Reviewing an antibody Fv against a tail completion protein

The starting design is an antibody Fv modelled against a mostly helical face of a tail completion protein, with both chains in contact. Residues are numbered sequentially along each chain.

Target: MARTLLDLANSLERRVAKLDEEASKAAVKVALTIIGDLVYVTPVDTSQALSNWQVSLNSPVDSKIPPYYPGLQGSTQRASASAALEAARSVLSGKKPGDKIYISNVLPYIRRLNDGYSAQAPAGFVERAVLIGRKHAGKLKIKV

Starting design: VH: EVTLKESGPALVKPTQTLTLTCTFSGFSLSASDISVGWIRQPPGKALEWLANIYAKDNKYYNPSLKNRLTISKDTSKNQVVLTMTNMDPVDTATYYCARPRFLAFDVWGQGTMVTVSS VL: DIQMTQSPSSLSASVGDRVTITCLASEDIYYGLAWYQQKPGKAPKLLIYANKPSDSGVPSRFSGSGSGTDYTLTISSLQPEDFATYYCQQGFDVPLTFGGGTKVEIK

Backbone model:
Amino acid sequence: MARTLLDLANSLERRVAKLDEEASKAAVKVALTIIGDLVYVTPVDTSQALSNWQVSLNSPVDSKIPPYYPGLQGSTQRASASAALEAARSVLSGKKPGDKIYISNVLPYIRRLNDGYSAQAPAGFVERAVLIGRKHAGKLKIKV
Amino acid sequence: EVTLKESGPALVKPTQTLTLTCTFSGFSLSASDISVGWIRQPPGKALEWLANIYAKDNKYYNPSLKNRLTISKDTSKNQVVLTMTNMDPVDTATYYCARPRFLAFDVWGQGTMVTVSS
Amino acid sequence: DIQMTQSPSSLSASVGDRVTITCLASEDIYYGLAWYQQKPGKAPKLLIYANKPSDSGVPSRFSGSGSGTDYTLTISSLQPEDFATYYCQQGFDVPLTFGGGTKVEIK
């Protein structure tokens, strides 16, 4: 009796741990999808705005960075976007179950870009990227 | 300009541990900012990624080899070291170190051939 | 893991021909795709990342295109020095994975 209840508790504990691990992998995938969309949809001139989509664990980023590859008129978009994605991947490789993922952009003008002030992106492009990323989470299968 | 060069044994016996060193150099380089990855290629076959180490010492390992690989960086010597335990003849390959950049590898060493046989 | 399916595995073409090599990722990789050229006995050389040349030394006949899961390397006018094996590689997610390669033979 007592041994059977302990065996059940241990089995449930292992199932919870596996679900936590799979949920953590799903969260990483959602984050990569969101930032993947954001770095290519964000209006670009010097690449500063797209480079400032920064990923962190357990606390948001509170400072801006220079463009990964400075340029003019979008000339460095793909280089800087690739760098931003590499930086995000580097941070996310250290994620453990229970860690919170933050995607931050602390540029003072990022809100105006998201309000549609640039012809390069419609208003609400951040919200759309988040929605797309959340839909990918619904496609993931958790195995127990 | 960054250059990378692999060094290590050409012949390793099965079950032994392989130790490879990637030495990097450049004209005005901050060694603490260098990232290095390792890729291998069996003779006549495709490339296989092994591990990356980044400037902030974040590391990735290929999950299929995770318990066999260790990567570390010695910035005082401008070196990255890869160790791979329990070598087997199927691990016979040319081993490259390369600089990860742009979600790719933009600078490669010339490669070092490692043969695993008794 | 993101599987990379590269096709064809080999091809033969004449100098001056337009050559197209395709790479299919098992899921969206957000331009996180690279193309390498490897000549026998040599290390791979990065030609293209995110559909742009890796540097100004890459001949203009090499171009990358595609998005999402489908990517293409095009050689607009094949030259004798383009005899090599070409690999695609996705860098979007760990493990980083390579295509099986395309061996290009000059007739």
């Amino acid at each position: 009796m007592a041994r059977t209840l302990l065996d059940l508790a241990n089995s449930l504990e292992r199932r919870v741990a596996k679900l936590d691990e799979e949920a953590s992998k799903a969260a990483v995938k959602v984050a990569l999808t969101i930032i993947g969309d954001l770095v290519y949809v964000t209006p670009v001139d010097t690449s500063q705005a797209l480079s400032n989509w920064q990923v962190s664990l357990n606390s948001p980023v509170d400072s801006k960075i220079p463009p990964y590859y400075p340029g003019l008129q979008g000339s460095t978009q793909r280089a800087s976007a690739s760098a931003a994605l590499e930086a995000a991947r580097s941070v996310l490789s250290g994620k453990k179950p229970g860690d919170k993922i933050y995607i931050s952009n602390v540029l003072p003008y990022i809100r105006r870009l998201n309000d549609g002030y640039s012809a390069q992106a419609p208003a609400g492009f951040v919200e759309r990227a988040v929605l797309i990323g959340r839909k990918h989470a619904g496609k993931l299968k958790i195995k127990v | 300009e960054v250059t990378l060069k692999e060094s290590g044994p050409a012949l390793v016996k099965p079950t032994q541990t392989l130790t490879l060193t990637c030495t990097f150099s450049g004209f005005s380089l901050s060694a603490s900012d260098i990232s290095v990855g390792w890729i291998r290629q069996p003779p006549g076959k495709a490339l296989e990624w092994l591990a990356n180490i980044y400037a902030k010492d974040n590391k990735y390992y290929n999950p299929s080899l995770k318990n066999r690989l260790t990567i570390s960086k010695d910035t005082s010597k401008n070196q990255v070291v890869l160790t791979m335990t329990n070598m087997d003849p199927v691990d016979t390959a040319t081993y490259y170190c390369a600089r990860p950049r742009f979600l790719a590898f933009d600078v490669w060493g010339q490669g070092t051939m490692v043969t695993v046989s008794s | 893991d993101i599987q990379m399916t590269q096709s064809p595995s080999s091809l033969s073409a004449s100098v001056g021909d337009r050559v197209t090599i395709t790479c299919l990722a098992s899921e969206d990789i957000y331009y996180g795709l690279a193309w390498y050229q490897q000549k026998p006995g040599k290390a791979p050389k990065l030609l293209i990342y995110a559909n742009k040349p890796s540097d100004s030394g890459v001949p203009s006949r090499f171009s990358g295109s595609g998005s999402g899961t489908d990517y293409t390397l095009t050689i607009s006018s094949l030259q004798p020095e383009d005899f090599a094996t070409y690999y695609c590689q996705q860098g979007f997610d760990v493990p980083l994975t390579f295509g099986g390669g395309t061996k290009v033979e000059i007739k």

Heavy-chain Tyr54, Asn58 and Tyr60 meet the target helix between Glu86 and Ser93, while heavy-chain Phe102 and Leu103 sit around target Ser82. The light chain reaches the same helix and also covers a second, from target Lys29 to Tyr40. All structures and mutational effects here come from computational prediction, not measurement.

The first mutant carries heavy-chain K56N, replacing a CDR-H2 lysine with no consistent target contact. It is predicted to bind more strongly than the start and becomes the incumbent, the design on which further mutations are made. Asn56 hydrogen-bonds to target Ser90, probably because a short amide is easier to position than a flexible lysine.

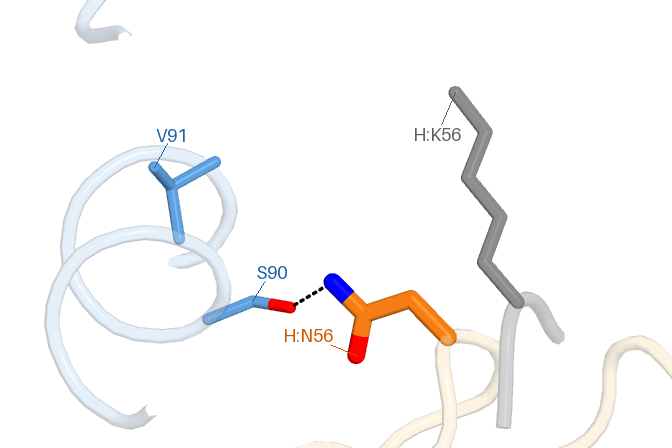
Heavy-chain K56N, with the old side chain gray, the new one orange, and target Ser90 and Val91 blue. Here and below, any dashes link polar atoms that lie close in one sampled model; the discussion ignores those that don't recur across predictions.

Light-chain Y31I changes a CDR-L1 tyrosine lying against target Tyr40 and Arg78. Modelled in the complex, this mutant seems a weaker binder and is set aside. Ile31 keeps the Tyr40 contact but loses Arg78, and contacts around CDR-L2 rearrange. The longer aromatic side chain may be needed to span both target residues.

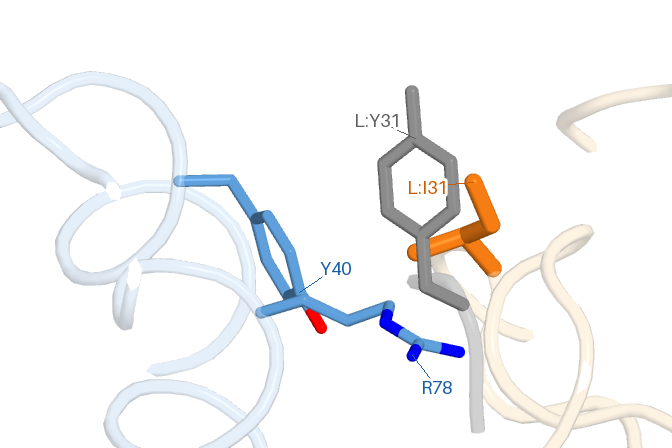
Light-chain Y31I beside target Tyr40 and Arg78.

Heavy-chain Y60K comes paired with light-chain L96I. Tyr60, in CDR-H2, rests on target Arg89 and Ser93 and hydrogen-bonds to their backbone, while Leu96, in CDR-L3, only grazes Arg89. Predicted affinity turns out higher, and both mutations join the incumbent. Ile96 settles against Arg89, Lys60 touches only Ser93, and heavy-chain Tyr54 loses its hydrogen bond to target Glu86. The new packing may outweigh the lost bonds, but neither mutation can be credited alone.

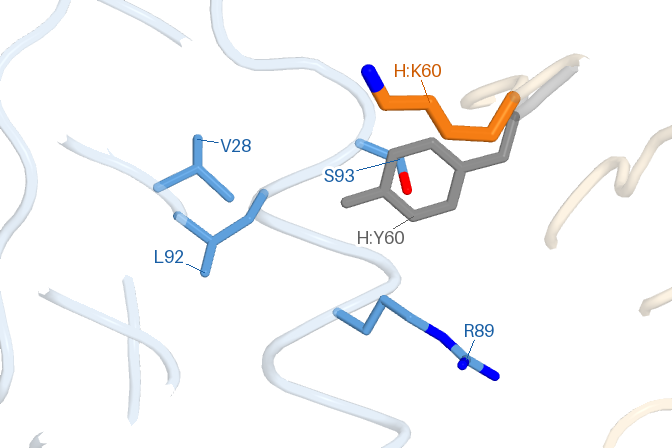
Heavy-chain Y60K with target Val28, Arg89, Leu92 and Ser93.

The next mutant combines light-chain Y30N and N51Y. Tyr30, in CDR-L1, covers target Thr33, Gly36 and Asp37, and Asn51, in CDR-L2, brushes target Arg78. It is predicted to bind far more weakly than the incumbent and is dropped. No reliable pose emerges, so the cause could be the lost ring, the added bulk, or both.

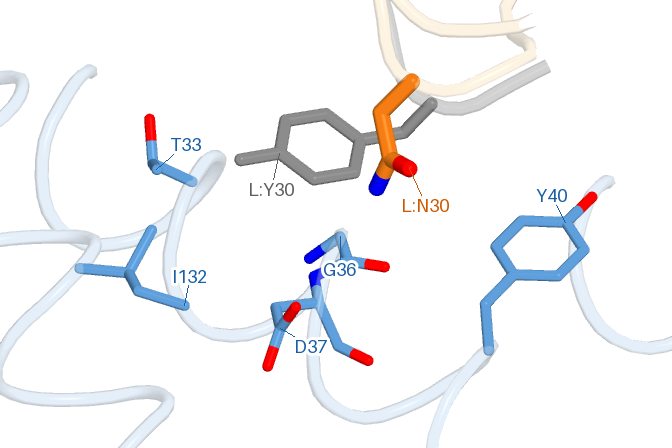
Light-chain Y30N, overlaid on the earlier pose, near target Thr33, Gly36 and Asp37.

Light-chain E27L and N51M replace the CDR-L1 glutamate that salt-bridges target Lys29 and the asparagine beside target Arg78. The modelled mutant appears a much weaker binder, and the incumbent stays. Its placement is uncertain. Losing the charge pair is a plausible cost, though the methionine may contribute.

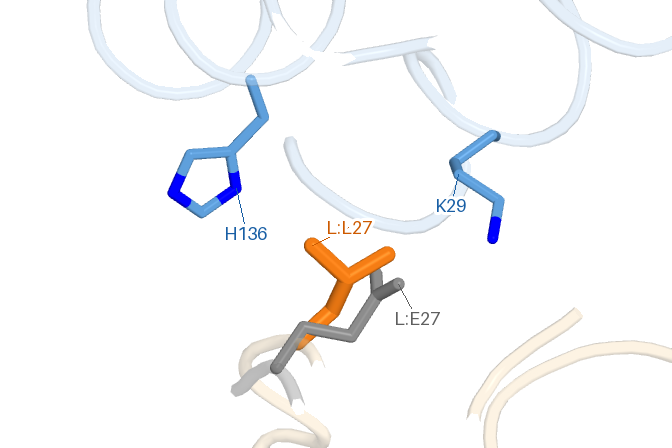
Light-chain E27L with target Lys29 and His136.

Light-chain Y30L, made alone, puts leucine where the ring meets target Thr33, Gly36 and Asp37. Computed affinity turns out far lower, so Tyr30 remains. There is no dependable pose to inspect, but glycine leaves a shallow patch on a helix, which a flat ring probably covers better than a branched side chain.

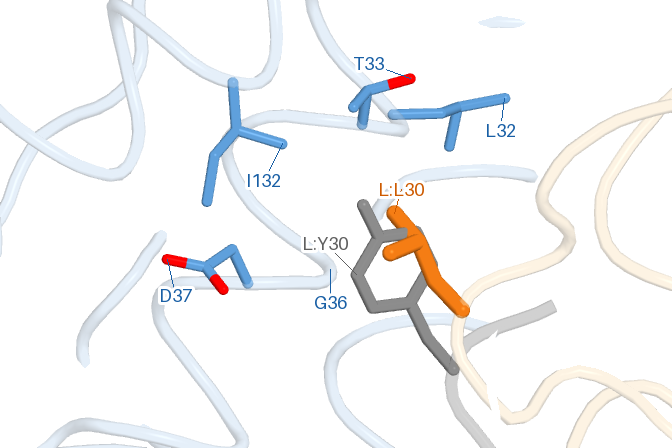
Light-chain Y30L among target Leu32, Thr33, Gly36, Asp37 and Ile132.

Light-chain F92R exchanges the CDR-L3 phenylalanine that contacts target Leu32 and Leu85 in the incumbent. This mutant is expected to bind much more weakly and is not kept. It cannot be placed with confidence. Arginine likely suits the two leucines poorly, and would bring positive charge near target Arg89.

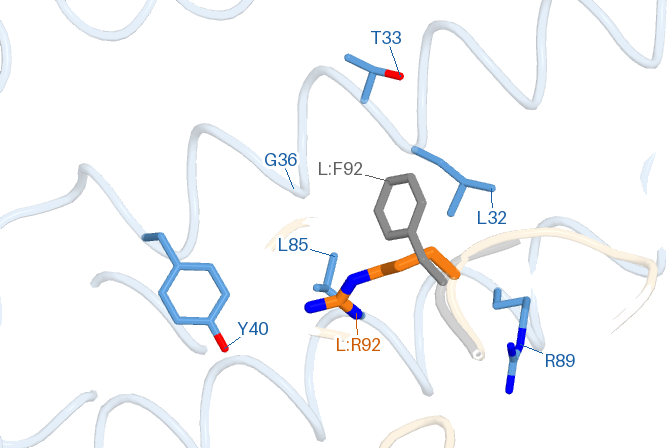
Light-chain F92R, overlaid on the earlier pose, near target Leu32, Leu85 and Arg89.

Light-chain F92L offers the same two target leucines a smaller hydrophobic partner. In the model it seems a far weaker binder, with no settled pose, and Phe92 stays. Taken with the arginine result, this suggests that the ring's size and shape matter beyond its hydrophobicity.

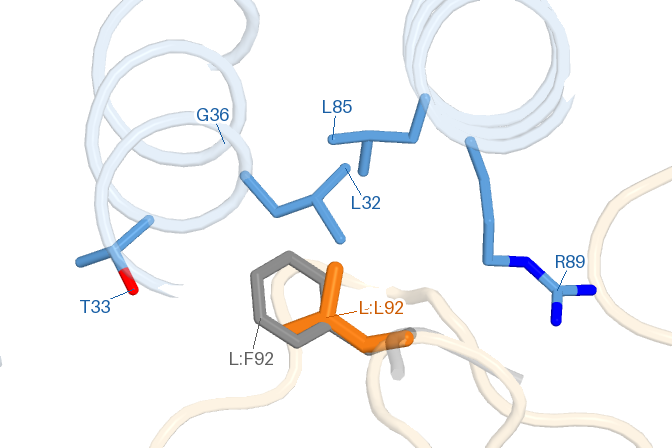
Light-chain F92L with target Leu32, Thr33, Gly36, Leu85 and Arg89.

Heavy-chain L103I alters a CDR-H3 leucine that presses against target Leu85 and Glu86 and hydrogen-bonds to Glu86 through its own backbone. Predicted affinity comes out much lower, and the incumbent holds. The new contacts are uncertain, but moving the branch closer to the backbone may disturb both the fit and that bond.

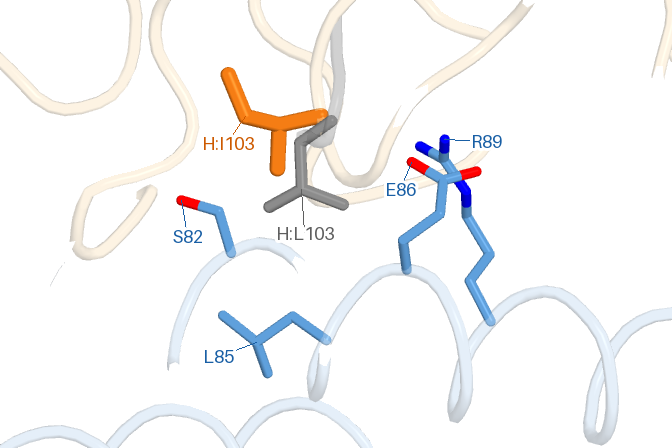
Heavy-chain L103I, overlaid on the earlier pose, near target Ser82, Leu85, Glu86 and Arg89.

Light-chain Y30H and D93Q change the ring over target Gly36 and the CDR-L3 aspartate that salt-bridges target Lys29. The mutant is predicted to bind far more weakly and is discarded. No trustworthy pose separates the two possible costs, a smaller, more polar ring and a missing charge.

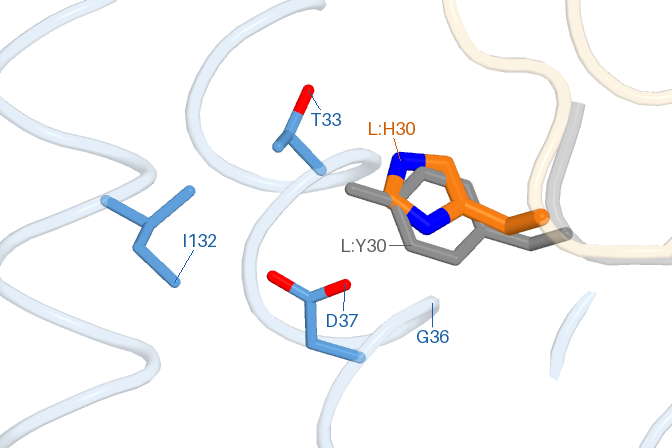
Light-chain Y30H with target Thr33, Gly36, Asp37 and Ile132.

Light-chain Y49L replaces a framework tyrosine resting on target Ala79 and Ser82. Modelled with the target, it looks a much weaker binder, so Tyr49 is retained. The binding geometry is unresolved, though leucine may simply be too short to reach these small residues.

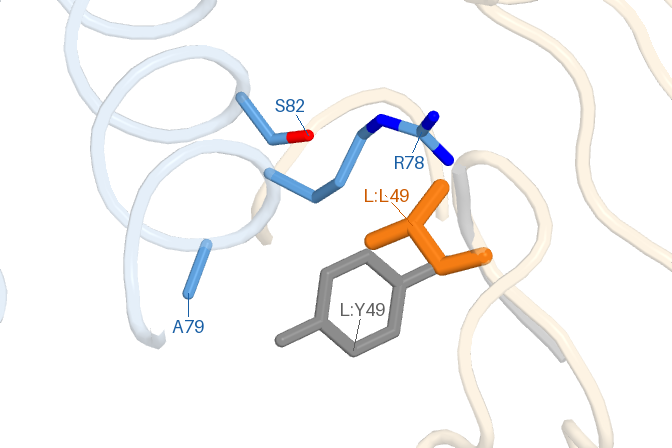
Light-chain Y49L, overlaid on the earlier pose, near target Arg78, Ala79 and Ser82.

Light-chain E27S and A50W change the glutamate paired with target Lys29 and a CDR-L2 alanine tucked against target Arg78. Computed affinity turns out far lower, and neither is kept. With no credible pose, crowding by tryptophan and loss of the salt bridge both remain possible explanations.

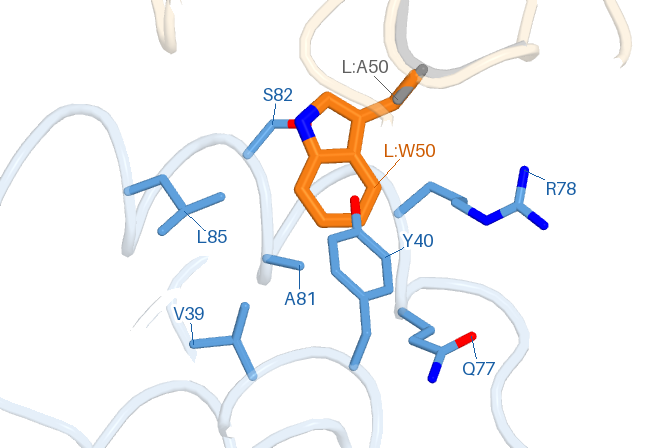
Light-chain A50W, overlaid on the earlier pose, near target Tyr40, Arg78, Ala81 and Ser82.

Heavy-chain F102N replaces the CDR-H3 phenylalanine touching target Tyr69 and Ser82. This mutant is predicted to bind more strongly and becomes the incumbent. Asn102 keeps both contacts and adds a hydrogen bond to Tyr69, while light-chain Lys52 gains contact with target Ala79. An amide probably suits these hydroxyl-bearing neighbours better than a nonpolar ring.

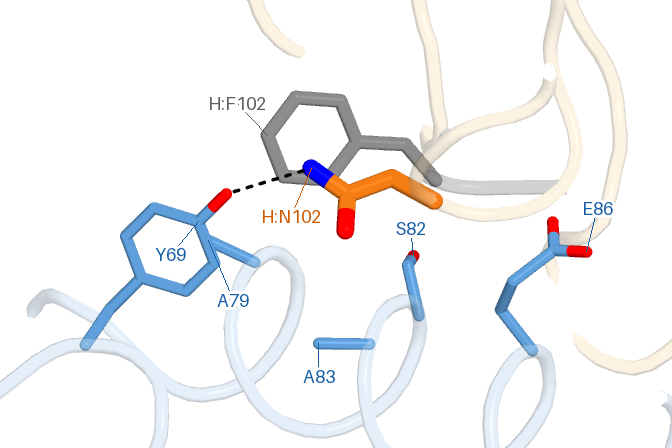
Heavy-chain F102N with target Tyr69, Ala79, Ser82, Ala83 and Glu86.

Light-chain Y30A leaves a methyl group where tyrosine spans target Thr33, Gly36 and Asp37. The modelled mutant seems a far weaker binder and is set aside. It finds no convincing pose, presumably because alanine leaves that patch uncovered.

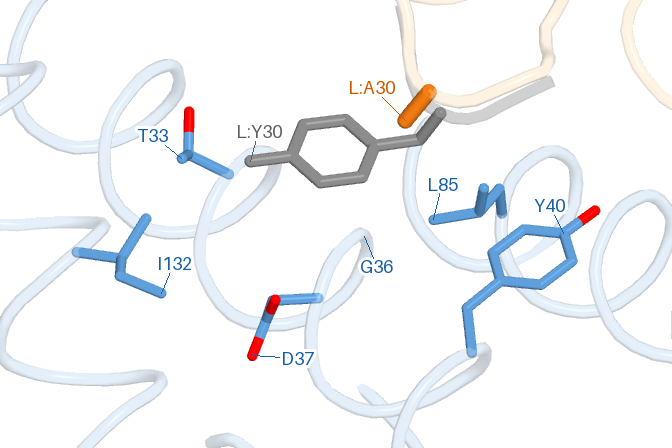
Light-chain Y30A, overlaid on the earlier pose, near target Thr33, Gly36 and Asp37.

Light-chain Y30F removes only the hydroxyl from the tyrosine on that patch. Predicted affinity turns out about the same, and the incumbent keeps Tyr30. Phe30 touches the same target residues, although light-chain Tyr31 and Ala50 no longer pack against target Arg78. The six-membered ring thus appears to matter, and the hydroxyl little.

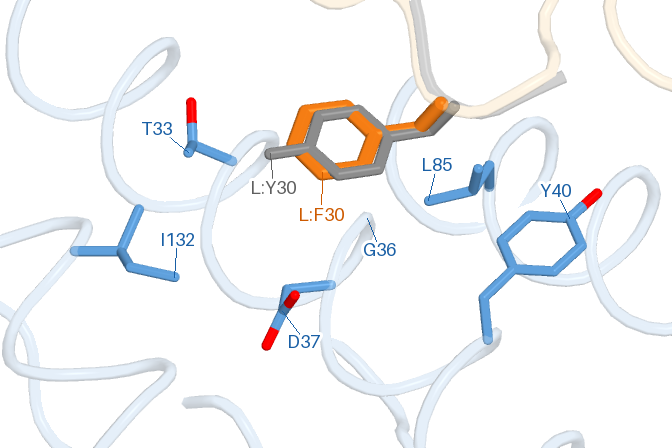
Light-chain Y30F with target Thr33, Gly36, Asp37 and Tyr40.

Light-chain Y30S and G91D replace the ring over target Gly36 and a CDR-L3 glycine whose backbone hydrogen-bonds to target Arg89. This mutant is expected to bind much more weakly and is dropped. Its pose is undetermined. Losing the ring could be enough, so the aspartate's effect is unknown.

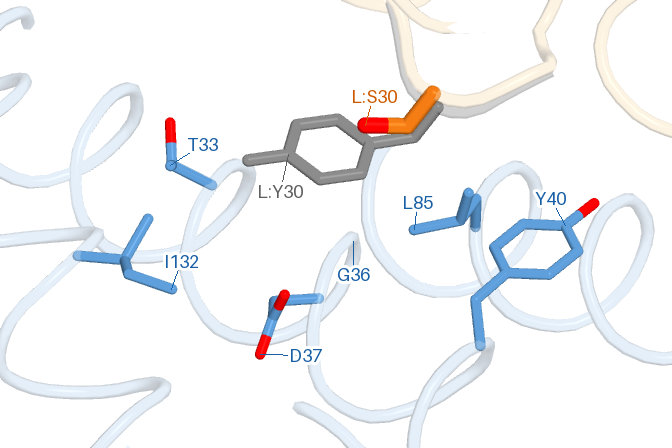
Light-chain Y30S, overlaid on the earlier pose, near target Thr33, Gly36 and Asp37.

The best design overall carries heavy-chain K56N, Y60K and F102N with light-chain L96I. It is predicted to bind far more strongly than the start, and its interface is confidently modelled. That model includes a salt bridge from heavy-chain Lys66 to target Glu21 but lacks the heavy-chain Asn56 hydrogen bond, so the explanation for K56N remains tentative.

Final design: VH: EVTLKESGPALVKPTQTLTLTCTFSGFSLSASDISVGWIRQPPGKALEWLANIYANDNKKYNPSLKNRLTISKDTSKNQVVLTMTNMDPVDTATYYCARPRNLAFDVWGQGTMVTVSS VL: DIQMTQSPSSLSASVGDRVTITCLASEDIYYGLAWYQQKPGKAPKLLIYANKPSDSGVPSRFSGSGSGTDYTLTISSLQPEDFATYYCQQGFDVPITFGGGTKVEIK

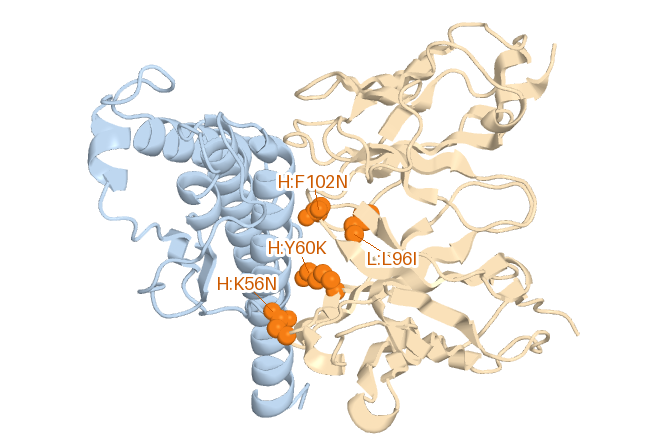
The final complex, with the target pale blue, the binder pale orange, and side chains that differ from the start as orange spheres.

Against this target, the predictions favor light-chain aromatic rings on the helices: tyrosine or phenylalanine at position 30 over target Gly36, Phe92 against target Leu32 and Leu85, Tyr49 on target Ala79 and Ser82, and Tyr31 across target Tyr40 and Arg78. Aliphatic replacements fare worse at all four positions. On the heavy chain, they favor Leu103 against target Leu85 and Glu86, where even isoleucine is best avoided, a small hydrogen-bonding Asn102 beside target Tyr69, and asparagine over lysine at 56. Heavy-chain Lys60 and light-chain Ile96 are favored as a pair, by target Ser93 and Arg89 respectively. On the weaker evidence of double mutants, the predictions also favor keeping light-chain Glu27 and Asp93 acidic beside target Lys29, and avoiding added bulk at light-chain Ala50 and Gly91.